Q: What is the target, and where does the binder sit?

A: It is a Nudix hydrolase domain-containing protein, possibly just one domain of it. The site spans helices, strands and loops, and is rich in arginine and lysine.

Q: The target sequence is: MAQASMTSYQPSSSTHNRSMEARVGRTKQRYGPDGSRLVAGIVPLNSDKTKVLIIESTRKPNCWVLPKGGWETDEENAETAAQREAWEEAGITGKVTKALGQIRDNRTTAKAIYLFFEMKVEEELTEWPEMKKRKRKWVAYKEAAEKFGSRSEMLDALERSSIKR

The starting minibinder, 91 residues long, is: SNYVAQAGTMNREELIDAIWEMPDEIVYDNDVYVTDDELAVLMEKYGVSISDIERVMAAPRQSDEAFAATLETFSDEELRRLIYLLGDILA

Predicted starting complex, target first:
């Protein structure tokens, strides 16, 4: 095992701890009243609102999503977290023009409350943190909806946005 | 399903090691996505109850101590089944 830092020889503890970094992740996250994780995200639109920028999932090929990630405790508001994720995942910056409200995802394995913001994209950087893990592309509404498939939270966010259909 | 396979025998410490990070990886990796229908298929495949998944995935996981206490309520075979199910989610 790569992290074979075993504490099994400690005489007193039934506690088992293999990675302190994962535990720190839990303490940096924000949660709603029912324990759902708060996830901030962006619906990034071009200037005439005819297209949305979507990005490739890092875990499944040909799976396309909106930029999003956890709202961390050191981020004063969800808009800041959404802009950070847009930069890290999609290499974009711009102006948040609209808060799109809360969208619940009640899946058993990963309950979440999504807080999406519409962004007017002003820059697309050619180098960004996750560029080697993720492709990005501009698509019209119909293609975005098809690519989102069963991800109703992303379709809902797109439909709440100003994107032209 | 038959998990007796000669390669599948981990002792309890090894089972704890194997499962330790999996719930966090599923919860905090925003690109991991499994529908409840897909989960039901995995539950039947591995013989895992919804109650056991809910206990292991209890979001948020409040502390290492609480998680370890939860893991202590499972038998080795239950832990093995959970590891297989969670591994398929993460695959």
């Amino acid at each position: 095992m790569a992290q074979a830092s075993m504490t099994s020889y400690q005489p007193s503890s039934s506690t088992h701890n293999r990675s302190m970094e994962a535990r720190v992740g839990r303490t940096k996250q924000r949660y709603g009243p029912d324990g759902s994780r708060l996830v901030a995200g962006i619906v990034p639109l071009n200037s005439d609102k005819t297209k949305v920028l979507i990005i490739e999932s890092t875990r499944k090929p040909n799976c396309w999503v909106l930029p999003k990630g956890g709202w961390e405790t050191d981020e004063e508001n969800a808009e800041t977290a959404a802009q950070r994720e847009a930069w890290e995942e999609a290499g974009i910056t711009g102006k948040v023009t609209k808060a799109l409200g809360q969208i619940r995802d009640n899946r058993t394995t990963a309950k979440a409350i999504y807080l999406f913001f519409e962004m007017k994209v002003e820059e697309e950087l050619t180098e960004w943190p996750e560029m080697k893990k993720r492709k990005r592309k501009w698509v019209a509404y119909k293609e975005a909806a098809e690519k989102f498939g069963s991800r109703s939270e992303m379709l809902d966010a797109l439909e709440r946005s100003s994107i032209k259909r | 399903s038959n998990y007796v396979a000669q390669a599948g025998t981990m002792n309890r410490e090894e089972l704890i090691d194997a499962i330790w990070e999996m719930p966090d990886e599923i919860v905090y990796d925003n690109d991991v996505y499994v529908t409840d229908d897909e989960l039901a298929v995995l539950m039947e495949k591995y013989g895992v109850s919804i109650s056991d998944i809910e206990r292991v995935m209890a979001a948020p996981r409040q502390s290492d101590e609480a998680f370890a206490a939860t893991l202590e309520t499972f038998s080795d075979e239950e832990l093995r089944r959970l590891i297989y199910l969670l591994g398929d989610i993460l695959a």

How certain are the answers?

A: Every structure and outcome here is a computed prediction, plausible but unverified. Each candidate carries replacements in the binder and is compared with the reference, the best design so far.

Q: Take M to I at position 57 and E to N at position 72. M57 rests against target T109, while E72 has no steady contact. Does this candidate bind less or more avidly?

A: Far less avidly, the prediction says. No reliable pose emerges. Branched isoleucine may fit poorly beside T109, but the two effects cannot be separated.

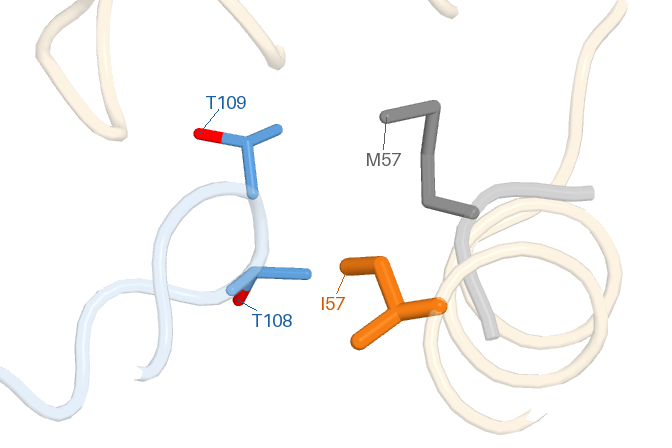
M to I at position 57 near target T108 and T109, with the old side chain gray, the new one orange and target residues blue. The close-ups each come from a single predicted structure, whose polar contacts are dashed; a bond that most other predictions lack is treated as absent in the text.

Q: What do D to F at position 17 and D to E at position 31 do to affinity? D17 contacts target H16 and R18. D31 touches target S57 and R59, hydrogen-bonds to T58 and forms salt bridges with K68 and R134.

A: They greatly reduce predicted affinity. In a different pose, F17 meets target R23, and E31 only S57 and V65. The salt bridges vanish, so keeping the charge at 31 may not suffice.

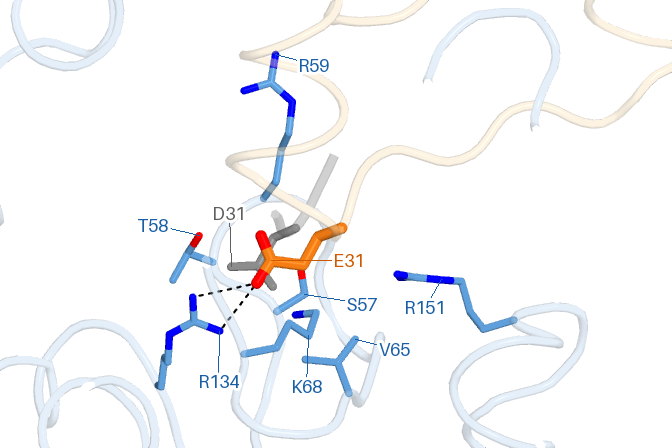
D to E at position 31, with target S57, V65, K68 and R134.

Q: Rank I to L at position 16 with D to S at position 64 against the reference. I16 touches target H16, and D64 pairs with target R23 and R26.

A: The reference is predicted to bind far more strongly. The pose shifts and neither new residue holds a contact. Removing an acid from between two arginines is a plausible cause.

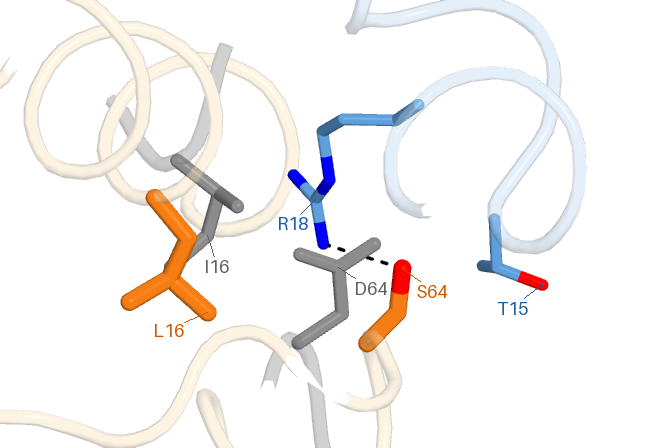
The replacements at 16 and 64 with target T15 and R18, the old binder overlaid on the new pose.

Q: Can Y to M at position 33 with A to H at position 59 out-bind the reference? Y33 lies against target R107 and R151, and its backbone bonds to K60. A59 has no steady partner.

A: No, it falls far short in the model. M33 keeps both arginines, but the pose shifts, losing the K60 bond and contacts with target R18. A flat ring may suit these arginines better.

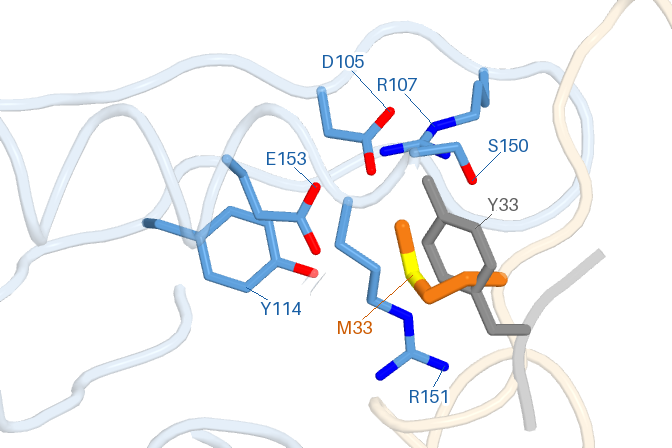
Y to M at position 33, with target R107 and R151.

Q: Does Y to F at position 28 with N to D at position 30 bind less or more avidly? Y28 touches target R26, Q29 and R37 and hydrogen-bonds to Y31. N30 bonds to target R37 and K68 and touches G69.

A: More avidly, by prediction, so this becomes the reference. F28 keeps the packing without the Y31 bond, and D30 forms a salt bridge with R37. The pose shifts, and binder P60 gains a backbone bond to R26. The new charge pair probably helps, though neither replacement appears alone.

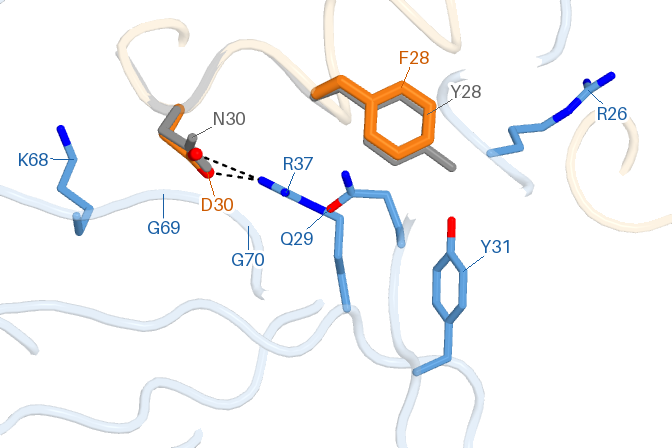
The replacements at 28 and 30, with target R26, Q29, Y31, R37 and K68.

Q: What do E to K at position 38 and A to V at position 68 do to affinity? Neither old residue steadily touches the target.

A: Computed affinity drops sharply. The new residues make no steady contact either, but the pose moves, and binder D24 and P60 lose their bonds to target R23 and R26. Local contacts do not explain this.

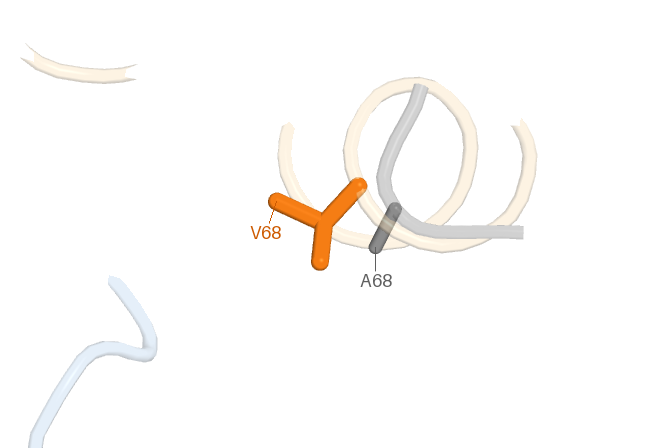
A to V at position 68, the old binder overlaid on the new pose, with no target residue near enough to draw.

Q: Rank D to E at position 36 with L to F at position 90. D36 hydrogen-bonds twice to target T108, and the backbone of L90 bonds to target R59.

A: The reference looks far stronger in the prediction, and the candidate finds no dependable pose. The T108 bonds may need aspartate's short reach, or F90 may be too bulky.

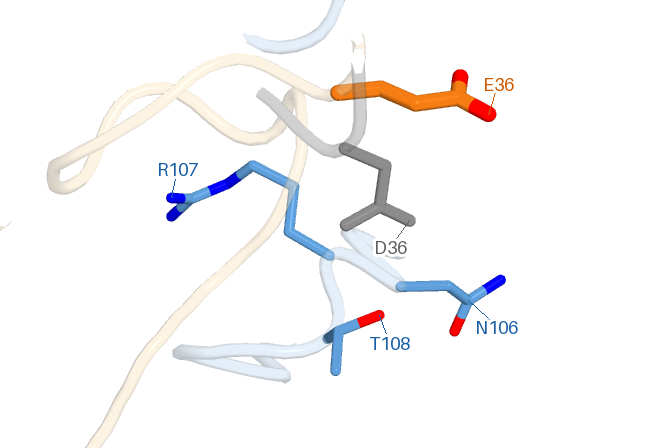
D to E at position 36 near target R107 and T108, overlaid on the reference pose.

Q: Can D to Y at position 30 with E to Y at position 38 out-bind the reference? D30 pairs with target R37 and touches K68, while E38 has no regular contact.

A: No, it is predicted to fall far short, with no credible pose. Losing two acids probably weakens attraction to this basic site, and a ring may crowd position 30.

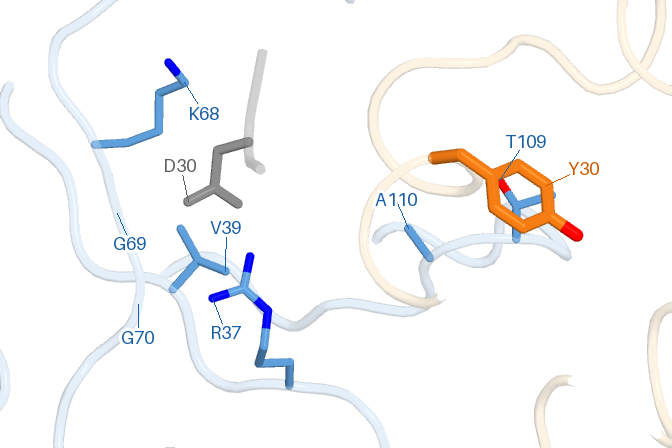
D to Y at position 30 near target R37 and K68, overlaid on the reference pose.

Q: Does D to S at position 30 with M to F at position 57 bind less or more avidly? The old residues meet target R37 and K68, and target T109, respectively.

A: Less avidly in the model. S30 still touches K68 and F57 touches T109, but the R37 salt bridge is gone, a likely cost. Binder I50 also leaves target T108.

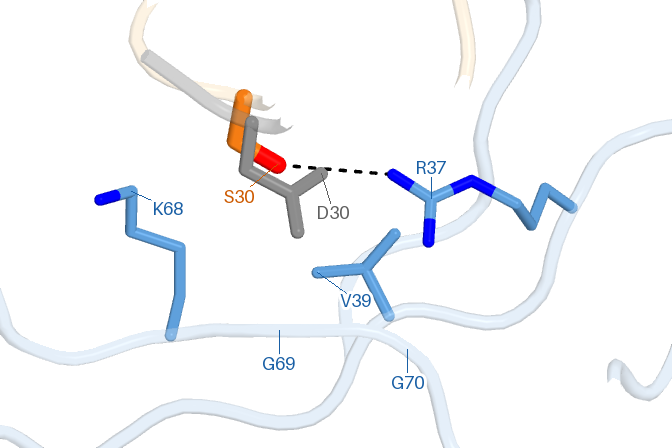
D to S at position 30, with target R37 and K68.

Q: What do F to Q at position 28 and V to W at position 32 do to affinity? F28 lies against target R26, Q29 and R37, and V32 against target R59.

A: Predicted affinity falls steeply, and no pose is trustworthy. Glutamine may not match the ring's broad packing, or tryptophan may not fit.

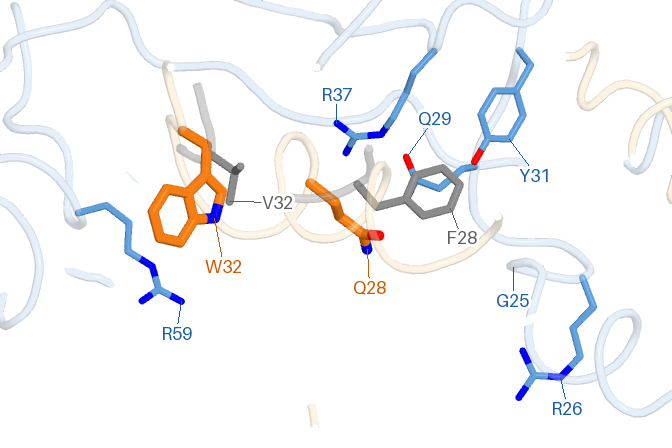
The replacements at 28 and 32, with target R26, Q29, R37 and R59.

Q: Rank D to Q at position 30 with D to I at position 31. These aspartates form salt bridges with target R37, K68 and R134.

A: The reference is expected to be far stronger. The candidate has no reliable pose, probably because neither new residue can answer those positive charges.

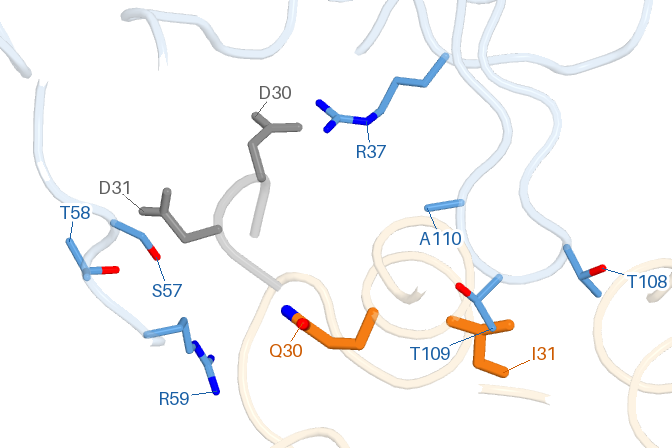
The replacements at 30 and 31 near target R37, T58 and R59, overlaid on the reference pose.

Q: Can P to V at position 23 with M to F at position 57 out-bind the reference? P23 has no steady contact, and M57 touches target T109.

A: Yes, it is predicted to, and both replacements carry forward. F57 stays on T109 and V23 has no steady partner. Binder E25 gains a salt bridge with target R59, although some contacts with R23, R37 and T108 go. Removing proline may let the binder's second helix settle differently. The gain also suggests that serine caused the earlier setback with F57.

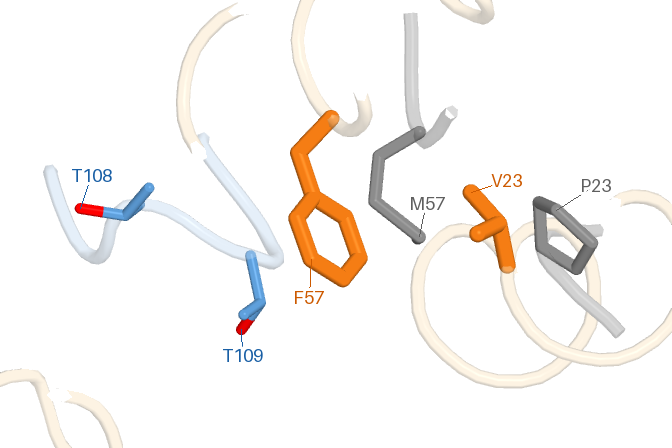
The replacements at 23 and 57, with target T108 and T109.

Q: Does E to K at position 25 with D to N at position 31 bind less or more avidly? E25 pairs with target R59, and D31 with target K68 and R134.

A: Less avidly, as modelled. The pose shifts and K25 only grazes target R26. N31 hydrogen-bonds to target T58 and R134, but all three salt bridges disappear, the likely reason.

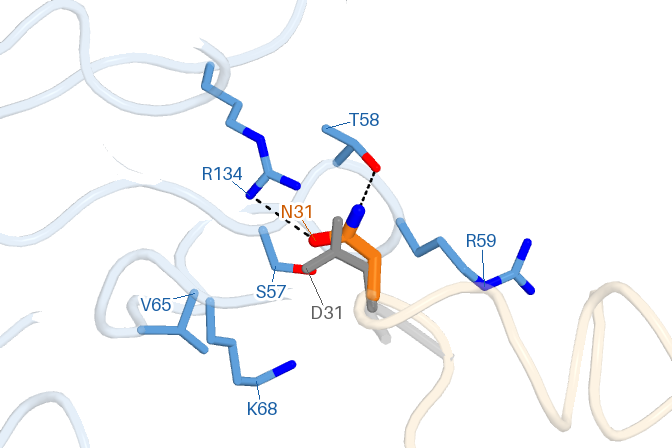
D to N at position 31, with target T58, R59, K68 and R134.

Q: What do D to Y at position 31 and L to N at position 39 do to affinity? D31 holds those same target partners, and L39 rests on target T108 and T109.

A: They cut predicted affinity heavily, leaving no convincing pose. Losing either the charge pairing or the nonpolar packing could be responsible.

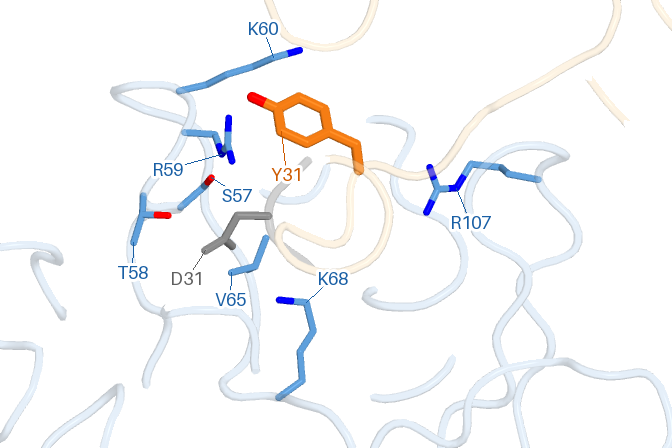
D to Y at position 31 near target T58, R59 and K68, overlaid on the reference pose.

Q: Rank V to E at position 32 with Y to Q at position 33. V32 touches target R59, and Y33 touches target R107 and R151.

A: The reference is predicted to be stronger. In a shifted pose, E32 touches target K60 without a salt bridge, and Q33 meets R107 and A110. Extra negative charge apparently does not offset the lost packing.

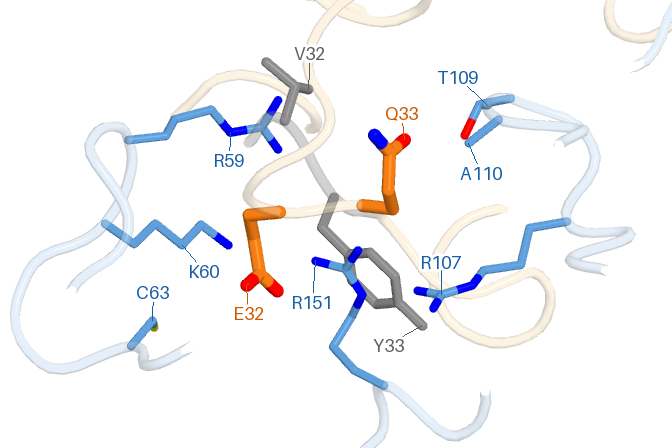
The replacements at 32 and 33, with target R59, K60, R107 and R151.

Q: Can D to N at position 31 with I to S at position 89 out-bind the reference? D31 pairs with target K68 and R134, while I89 just brushes target T109.

A: No, it falls far short in the prediction. N31 again keeps hydrogen bonds but no salt bridges, and S89 has no steady contact. The missing charge probably matters, and serine may also loosen the binder's fold.

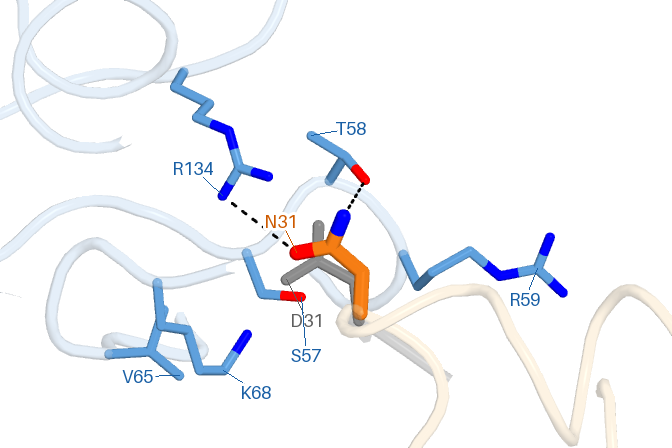
D to N at position 31, with target T58, K68 and R134.

Q: Does V to F at position 27 with R to D at position 61 bind less or more avidly? V27 grazes target R37 and T109, and R61 bonds to the T109 backbone.

A: About equally, by prediction, so the reference stays. F27 rests on T109 and makes a backbone bond to R37, while D61 touches target Y31 and G35. Binder D64 loses its salt bridge with target R26, so gains and losses may cancel.

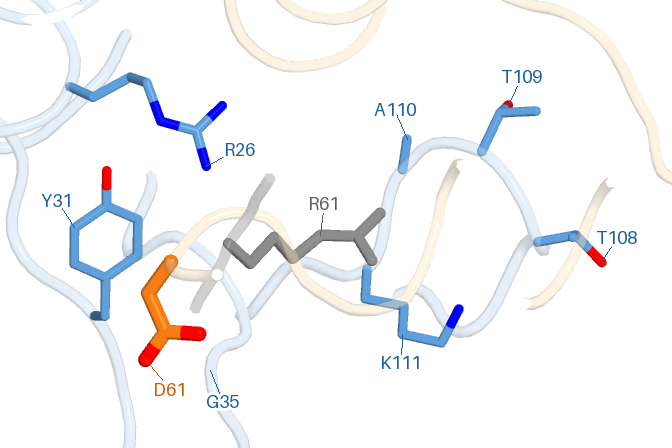
R to D at position 61, with target R26, Y31, G35 and T109.

Q: What do I to S at position 26 and Y to Q at position 33 do to affinity? I26 skims target T109, and Y33 lies against target R107 and R151.

A: Expected affinity is much lower. S26 still skims T109, and Q33 bonds to target K60 and R107, but binder V34 and D36 lose contacts with R107. Polar bonds may be a poor substitute for the ring, or S26 may unsettle its helix.

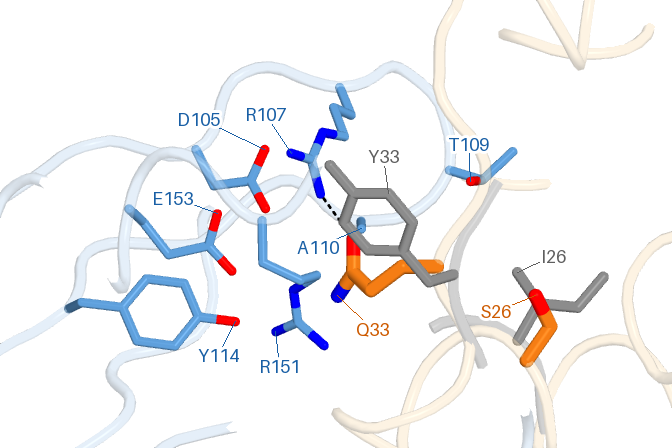
The replacements at 26 and 33, with target R107, T109 and R151.

Q: Which design is best overall?

A: The one with P to V at position 23, Y to F at position 28, N to D at position 30 and M to F at position 57. It is predicted to bind far better than the start, with a confidently modelled interface.

Its sequence is: SNYVAQAGTMNREELIDAIWEMVDEIVFDDDVYVTDDELAVLMEKYGVSISDIERVFAAPRQSDEAFAATLETFSDEELRRLIYLLGDILA

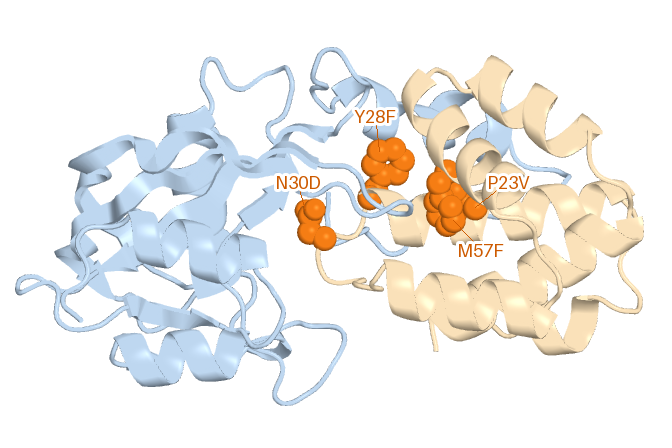
The final complex, with the target pale blue, the binder pale orange and side chains that differ from the start as orange spheres.

Q: What does this target want from a binder?

A: The predictions favor well-placed acids: binder D30 against target R37, D31 against K68 and R134, E25 and D29 against R59, D24 against R26, and D64 against R23 and R26. Binder D36 supplies hydrogen bonds to target T108.

They also favor rings at binder positions 28 and 33, lying against target arginines, and nonpolar V32, L39 and F57 against target R59, T108 and T109. Because replacements come in pairs, individual credit is uncertain. Still, the predictions argue against neutralizing the acids at 30, 31 and 64, lengthening those at 31 and 36, crowding the loop at 30 to 32, or trading the rings for flexible side chains.